The target was a GIY-YIG domain-containing protein from the Parcubacteria group, and the sequence used may represent a single domain of it: MQFKLPKDNEKYKWTNHVKDKMVYYGISESLIKRVVRHPHRTEEGVATGTTAVMQKATSKTPQEIWVMYQENKNLKRKIQNEIPLTNKKTIISAWRYPGISPVGKAIPIPDEILAELENIWE

Its binding site was a largely basic, polar surface spanning helix, strand and loop. The starting design against it was a minibinder of 66 residues: SREDARIILSLAEELLAEARKGGRSSALRGLNKLDKADDKYEDMISEATKRRLHALYRQIFEIAAQ

Backbone model:
Amino acid sequence: MQFKLPKDNEKYKWTNHVKDKMVYYGISESLIKRVVRHPHRTEEGVATGTTAVMQKATSKTPQEIWVMYQENKNLKRKIQNEIPLTNKKTIISAWRYPGISPVGKAIPIPDEILAELENIWE
Amino acid sequence: SREDARIILSLAEELLAEARKGGRSSALRGLNKLDKADDKYEDMISEATKRRLHALYRQIFEIAAQ
């Protein structure tokens, strides 16, 4: 797996937290974008205003790849129009869950990540 | 554009056909090719086209997950 850390652009902003998780879990930028573009599930994230998306891993062992992001209104693209027409995403966190999480229950966020995110949102 | 939509949907259909013939390994390669195509075309196609693309993606994914 190649670990080129992602660079911010007009479509995606990458937190330092997610960059650490990409290295820790072995999740590439391409895989994160794949999950965001083609989710199998979309849930409310654990922080207000965030979205959590999931795709099953293609491995034979049951595993889910989760990405949490926030959509930002980017007024720079519409300076003459104050209503944003494009969605820039801040990718906040990502992780692998070793199993299949039940629909309708809390998302399977590791306690370590939840604690780290609470420190960021403090 | 209509032409950009035709291009990416045609690619996705071809990759699905390849996945049906070649099984898991062909499907995995197809998903990787679609990731690159998404990078190029996602700002050039309508939401309706994205929904059609997603449906094709899911079919390729099901083969890759076998």
């Amino acid at each position: 797996m190649q670990f080129k850390l992602p660079k911010d652009n007009e479509k995606y902003k990458w937190t330092n937290h997610v960059k650490d998780k990409m290295v820790y879990y072995g999740i590439s930028e391409s895989l994160i974008k794949r999950v965001v573009r083609h989710p199998h599930r979309t849930e409310e994230g654990v922080a207000t205003g965030t979205t959590a998306v999931m795709q099953k891993a293609t491995s034979k062992t049951p595993q889910e790849i989760w990405v949490m992001y926030q959509e930002n209104k980017n007024l720079k693209r519409k300076i003459q129009n104050e209503i944003p027409l494009t969605n820039k995403k801040t990718i906040i966190s990502a992780w692998r869950y070793p199993g299949i999480s039940p629909v309708g229950k809390a998302i399977p966020i590791p306690d370590e990540i939840l604690a780290e995110l609470e420190n960021i949102w403090e | 554009s209509r032409e950009d939509a035709r291009i990416i949907l045609s690619l996705a259909e071809e990759l699905l056909a390849e996945a049906r013939k070649g099984g898991r390994s062909s499907a995995l390669r197809g998903l990787n090719k679609l990731d690159k195509a998404d990078d190029k075309y996602e700002d050039m196609i309508s939401e309706a086209t994205k929904r059609r693309l997603h449906a094709l993606y899911r079919q390729i994914f099901e083969i890759a997950a076998q």

On the target, the site comprised S30, K33, R34 and R37 in helical structure, Y12, H40 and Q55 in strands, and K11, H38, P39, T58, S59 and K60 in loops. The binder faced it with its second and third helices. All structures and judgements about binding described here came from prediction, and none was measured. Each candidate was built from, and compared with, the best design up to that point, termed the reference.

The predicted verdict on the first change, L31Q, was much weaker binding. L31, in helix 2, only grazed target R34 and T58, yet with glutamine there the binder could not be placed with confidence. Such light contacts hardly explained the loss, although the leucine may have supported the binder's own hydrophobic packing.

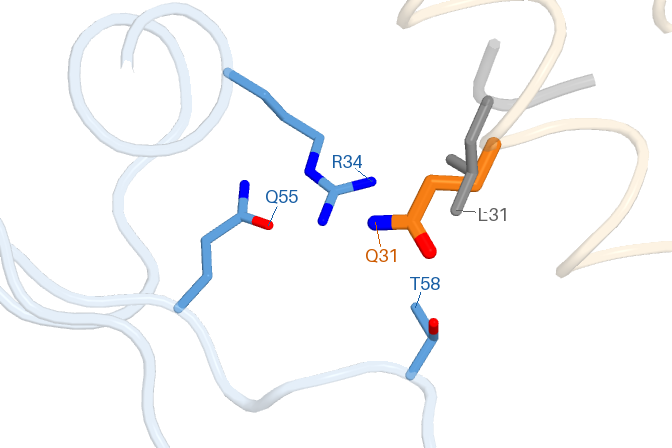
L31Q is shown beside target R34, Q55 and T58, with the old side chain in gray, the new one in orange and the target's residues in blue. The close-ups each come from a single predicted structure, whose polar contacts are dashed; the text goes by what most predictions agree on, which may be fewer bonds.

When D39A was introduced, the model indicated far looser binding. D39, also in helix 2, had formed salt bridges with target K33 and R37, and the alanine variant had no reliable docking arrangement. A negative charge between these basic side chains was probably needed to hold the helix in place.

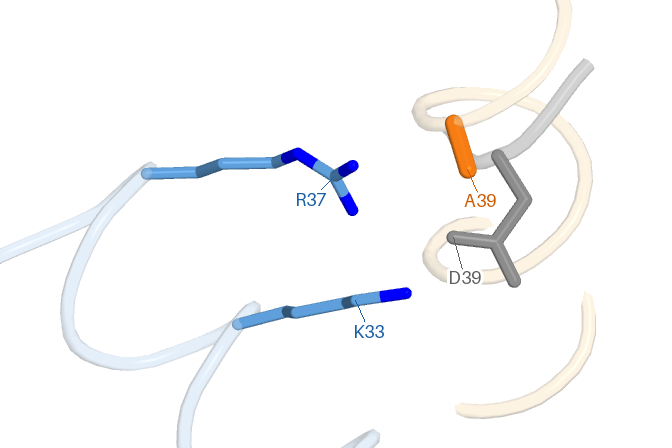
D39A is shown with target K33 and R37.

The binder bearing D38I was predicted to engage the target much less tightly than the reference did. From helix 2, D38 had rested against target R37 and hydrogen-bonded to target H38. Isoleucine offers neither a charge nor a side-chain hydrogen bond, which may be why no convincing complex emerged.

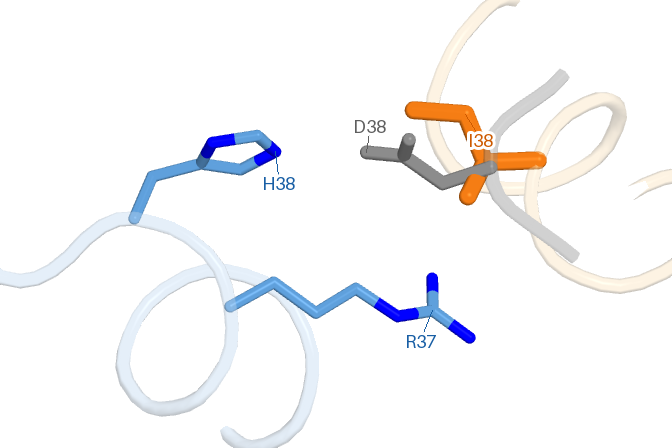
D38I is shown with target R37 and H38.

Once E42A was in the sequence, the expected affinity was far lower. E42, at the end of helix 2, had made salt bridges with target K11 and R37. Alanine left the binder's position uncertain, suggesting that the reach and charge of glutamate secured this end of the helix.

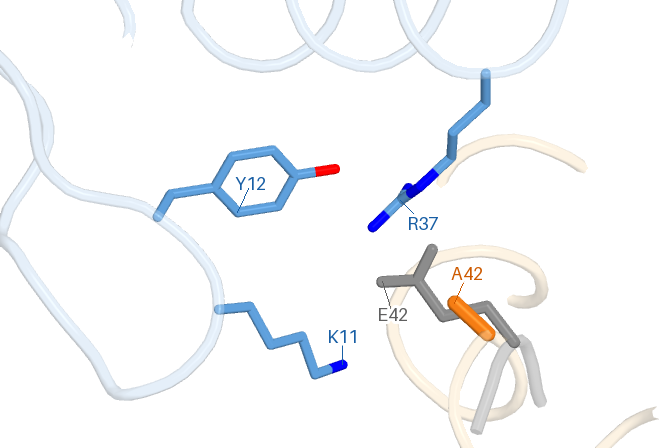
E42A is shown with target K11, Y12 and R37.

For D35K, the computed verdict was sharply worsened binding. D35, midway along helix 2, had lain against target R34 in a salt bridge. Lysine reversed the charge opposite a basic patch, and repulsion was a plausible reason why the variant could not be docked reliably.

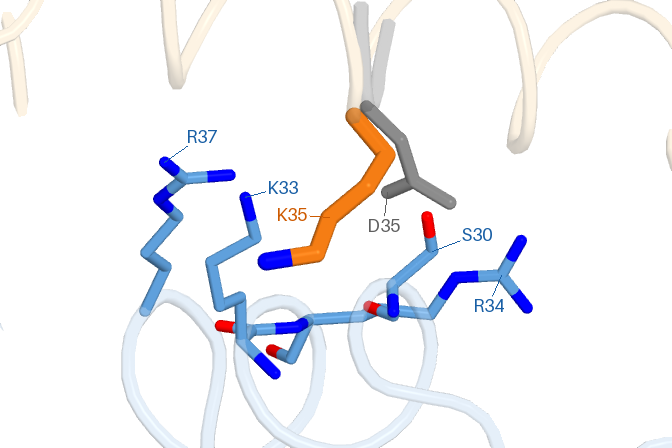
D35K is shown with the variant laid onto the earlier design's pose, beside target S30, K33, R34 and R37.

Introducing Q66F led to looser predicted binding. The binder's C-terminal Q66 had brushed target K60, whereas phenylalanine found no consistent partner. Binder R24 also ceased to pack against that lysine, so the aromatic group appeared to disturb this edge of the interface without adding anything in return.

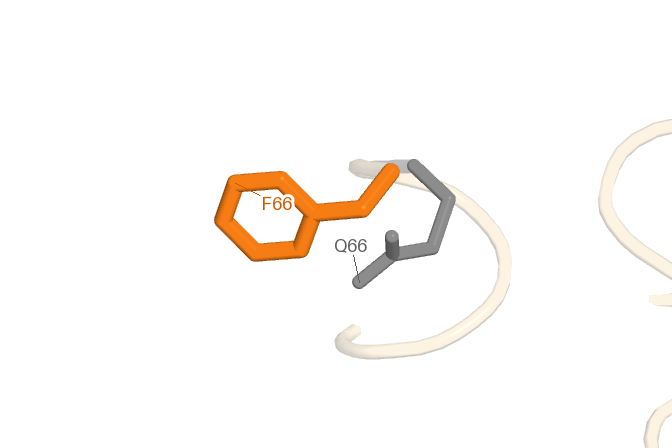
Q66F is shown with no target residue close enough to be drawn.

With F61M, the binder was predicted to engage the target more tightly than the reference did. F61, in helix 3, had lain against target H40, Q55, K56 and T58, of which methionine retained only H40 and Q55. Elsewhere, binder D38 exchanged packing for a salt bridge with target R37, and binder D39 and E42 settled against the same arginine, while binder N32 and Y57 lost their hydrogen bonds to target R34. A slimmer, more flexible side chain may have let the acidic helix seat better. This candidate became the reference.

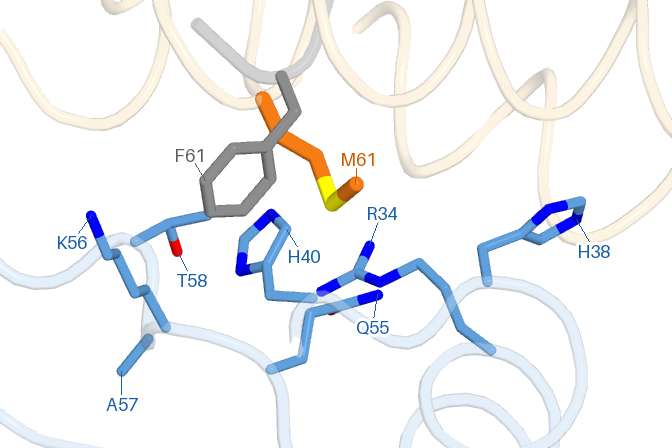
F61M is shown among target residues including H40, Q55, K56 and T58.

Once D35A was added, modelled affinity fell steeply. The change removed the side chain that had paired with target R34 from helix 2, and no dependable bound arrangement remained. Since alanine and lysine had both fared badly, loss of the aspartate seemed sufficient to do the damage, even without repulsion.

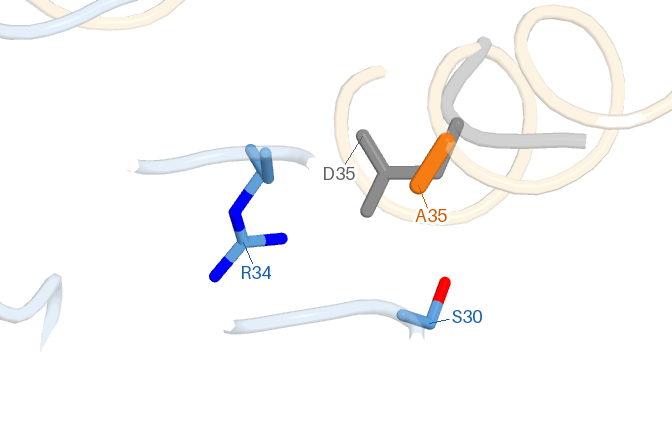
D35A is shown with target S30 and R34.

The predicted verdict on G22Y/M61Q was improved binding. Position 22, in helix 1, made no lasting contact with the target as either glycine or tyrosine. At position 61, glutamine hydrogen-bonded to target H40 and Q55, where methionine had only packed. An amide suits these polar partners, although this comparison alone could not divide the credit. Both changes were carried forward in the new reference.

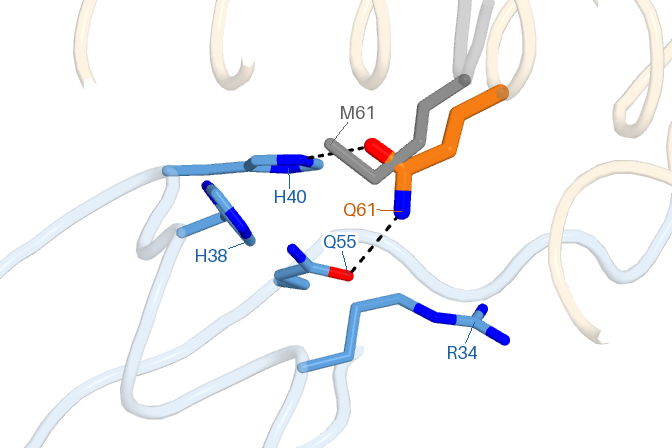
M61Q is shown with target R34, H38, H40 and Q55.

When L31Q was introduced into this reference, the prediction was again far looser binding. This time the glutamine lay against target R34, where leucine had merely skimmed target R34 and T58. Closer contact thus brought no benefit, consistent with a structural role for the leucine that the interface contacts did not reveal.

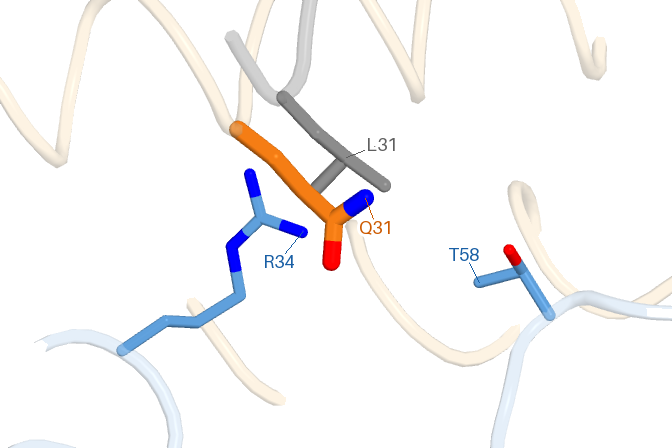
L31Q is shown with target R34 and T58.

The binder bearing L53M/Q66V was expected to hold the target far less tightly than the reference did. L53, in helix 3, had packed against target H38, and the terminal Q66 had lightly touched target K60. Neither replacement kept a stable contact. Binder R24 and L28 lost their packing against target K60 and T58, respectively, and binder D38 reverted from a salt bridge to packing with target R37. Renewed hydrogen bonds from binder N32 and Y57 to target R34 evidently did not compensate. Neither change could be blamed individually.

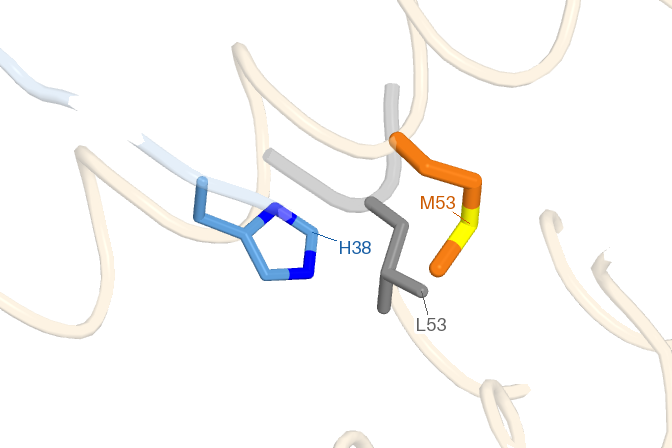
L53M is shown with target H38.

Once H54Q/A65H was in the sequence, computed affinity was much lower. In helix 3, H54 had rested on target H38, whereas glutamine scarcely reached target H38 and P39. H65 kept the alanine's contact with target T58 and added hydrogen bonds to the backbone of target K56 and A57. Binder N32 and Y57 again bonded to target R34, but binder R24 came away from target K60, and target R37 lost its salt bridge with binder D38 and its packing with binder E42. The pair may have shifted the binder unfavorably, though their separate effects were unresolved.

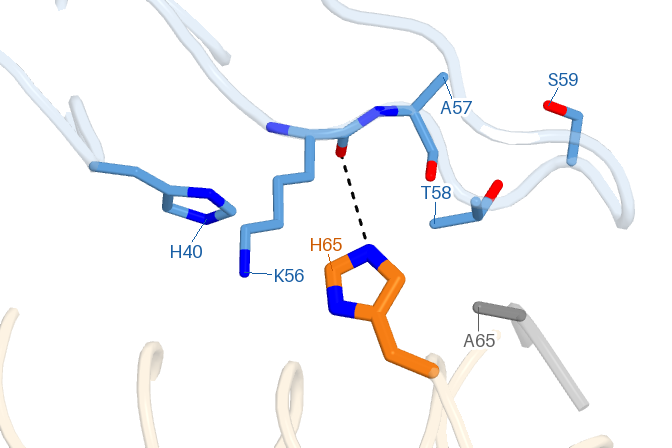
A65H is shown with target H40, K56, A57, T58 and S59.

For Q61M, the modelled verdict was worsened binding. Methionine still lay against target H40 and Q55 but lacked the glutamine's hydrogen bonds. Gains elsewhere did not offset this: binder E42 and H54 hydrogen-bonded to target Y12 and H38, respectively, and binder D43 packed against target K11. Because binder Y22 was retained, this candidate isolated position 61 and supported a preference for the polar amide.

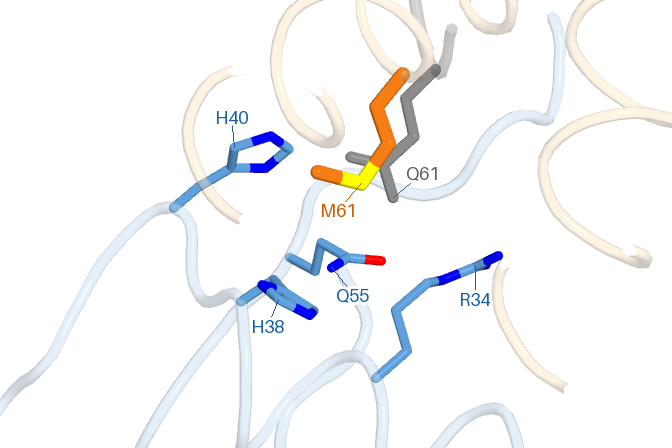
Q61M is shown with target R34, H38, H40 and Q55.

Introducing K50L gave looser binding in the prediction. K50, in helix 3, had only glanced off target H38. Leucine packed against it, and binder E42 gained a hydrogen bond to target Y12. These contacts did not explain the decline, although a hydrophobic residue may have been poorly suited to a partly exposed position.

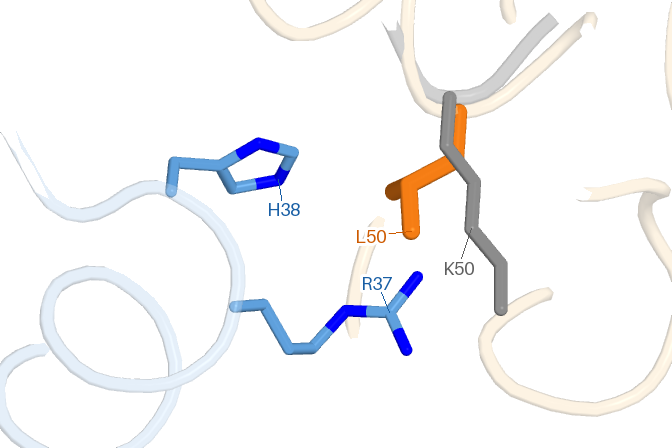
K50L is shown with target R37 and H38.

The binder bearing H54S was predicted to engage the target more tightly than the reference did. Serine preserved the histidine's packing against target H38 and added a hydrogen bond to it. Binder R58 gained a hydrogen bond to the backbone of target P39, while binder L28 lost its packing against target T58. The small hydroxyl side chain may have let helix 3 fit this target loop more closely. The candidate became the reference.

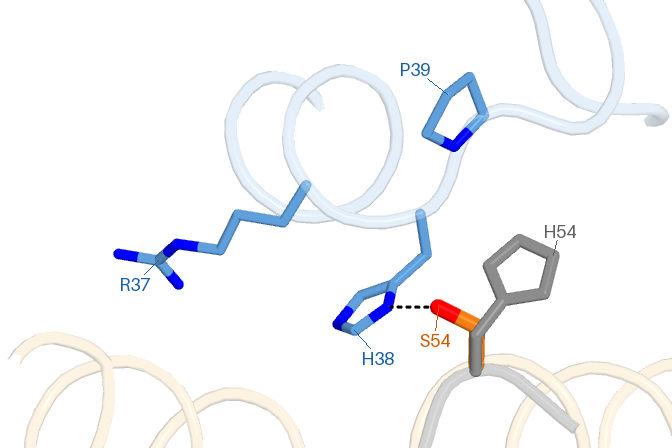
H54S is shown with target R37, H38 and P39.

Once Q61N was in the sequence, predicted affinity was essentially unchanged. The shorter amide gave up hydrogen bonds to target H40 and Q55 and bonded instead to the backbone of target K56. Binder L28 returned to target T58 and binder N32 bonded to target R34, while the positive charges of binder R24 and target K60 came close together. Gains and losses apparently balanced, and the reference kept Q61.

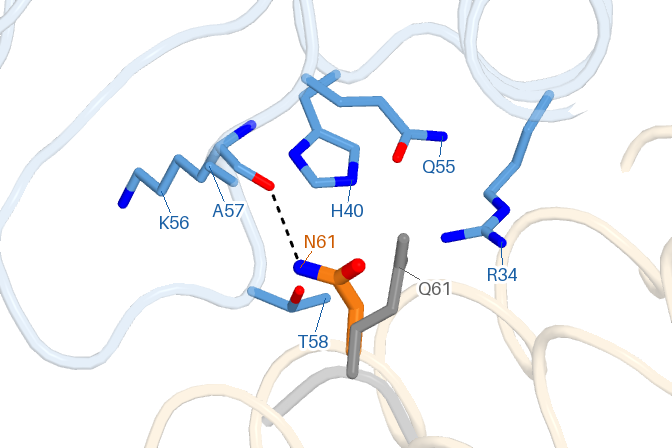
Q61N is shown among target residues including H40, Q55 and K56.

The best design overall carried G22Y/H54S/F61Q relative to the start and was predicted to bind far better than it. Its confidently modelled interface belonged to this sequence: SREDARIILSLAEELLAEARKYGRSSALRGLNKLDKADDKYEDMISEATKRRLSALYRQIQEIAAQ

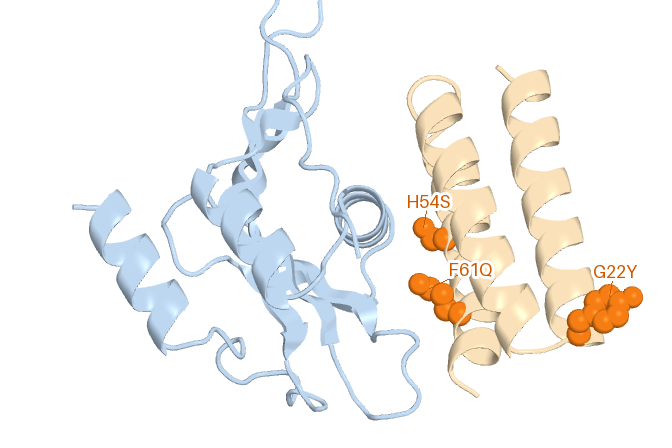
The whole final complex is shown with the target in pale blue, the binder in pale orange and the side chains that differ from the start as orange spheres.

Taken together, the predictions favored a binder with an acidic face on helix 2. Binder D35, D38, D39 and E42 met target K33, R34 and R37, and binder D43 extended the charge pairing to target K11. Every neutral or basic replacement tried at those four helical positions was very costly, as was glutamine in place of the hydrophobic L31. On helix 3, the predictions favored a small hydrogen-bonding serine at position 54, facing target H38, and an amide at position 61, where glutamine and asparagine performed alike, glutamine surpassed methionine, and methionine surpassed phenylalanine. Binder L53, Y57 and R58 supplied packing around target H38 and H40, and binder R24, A64 and A65 met the loop bearing target T58, although none of these was varied alone. Hydrophobic replacements for binder K50 and Q66 appeared best avoided. Above all, the predictions favored preserving the acidic face and matching the neighboring polar surface with hydrogen-bonding side chains of modest size.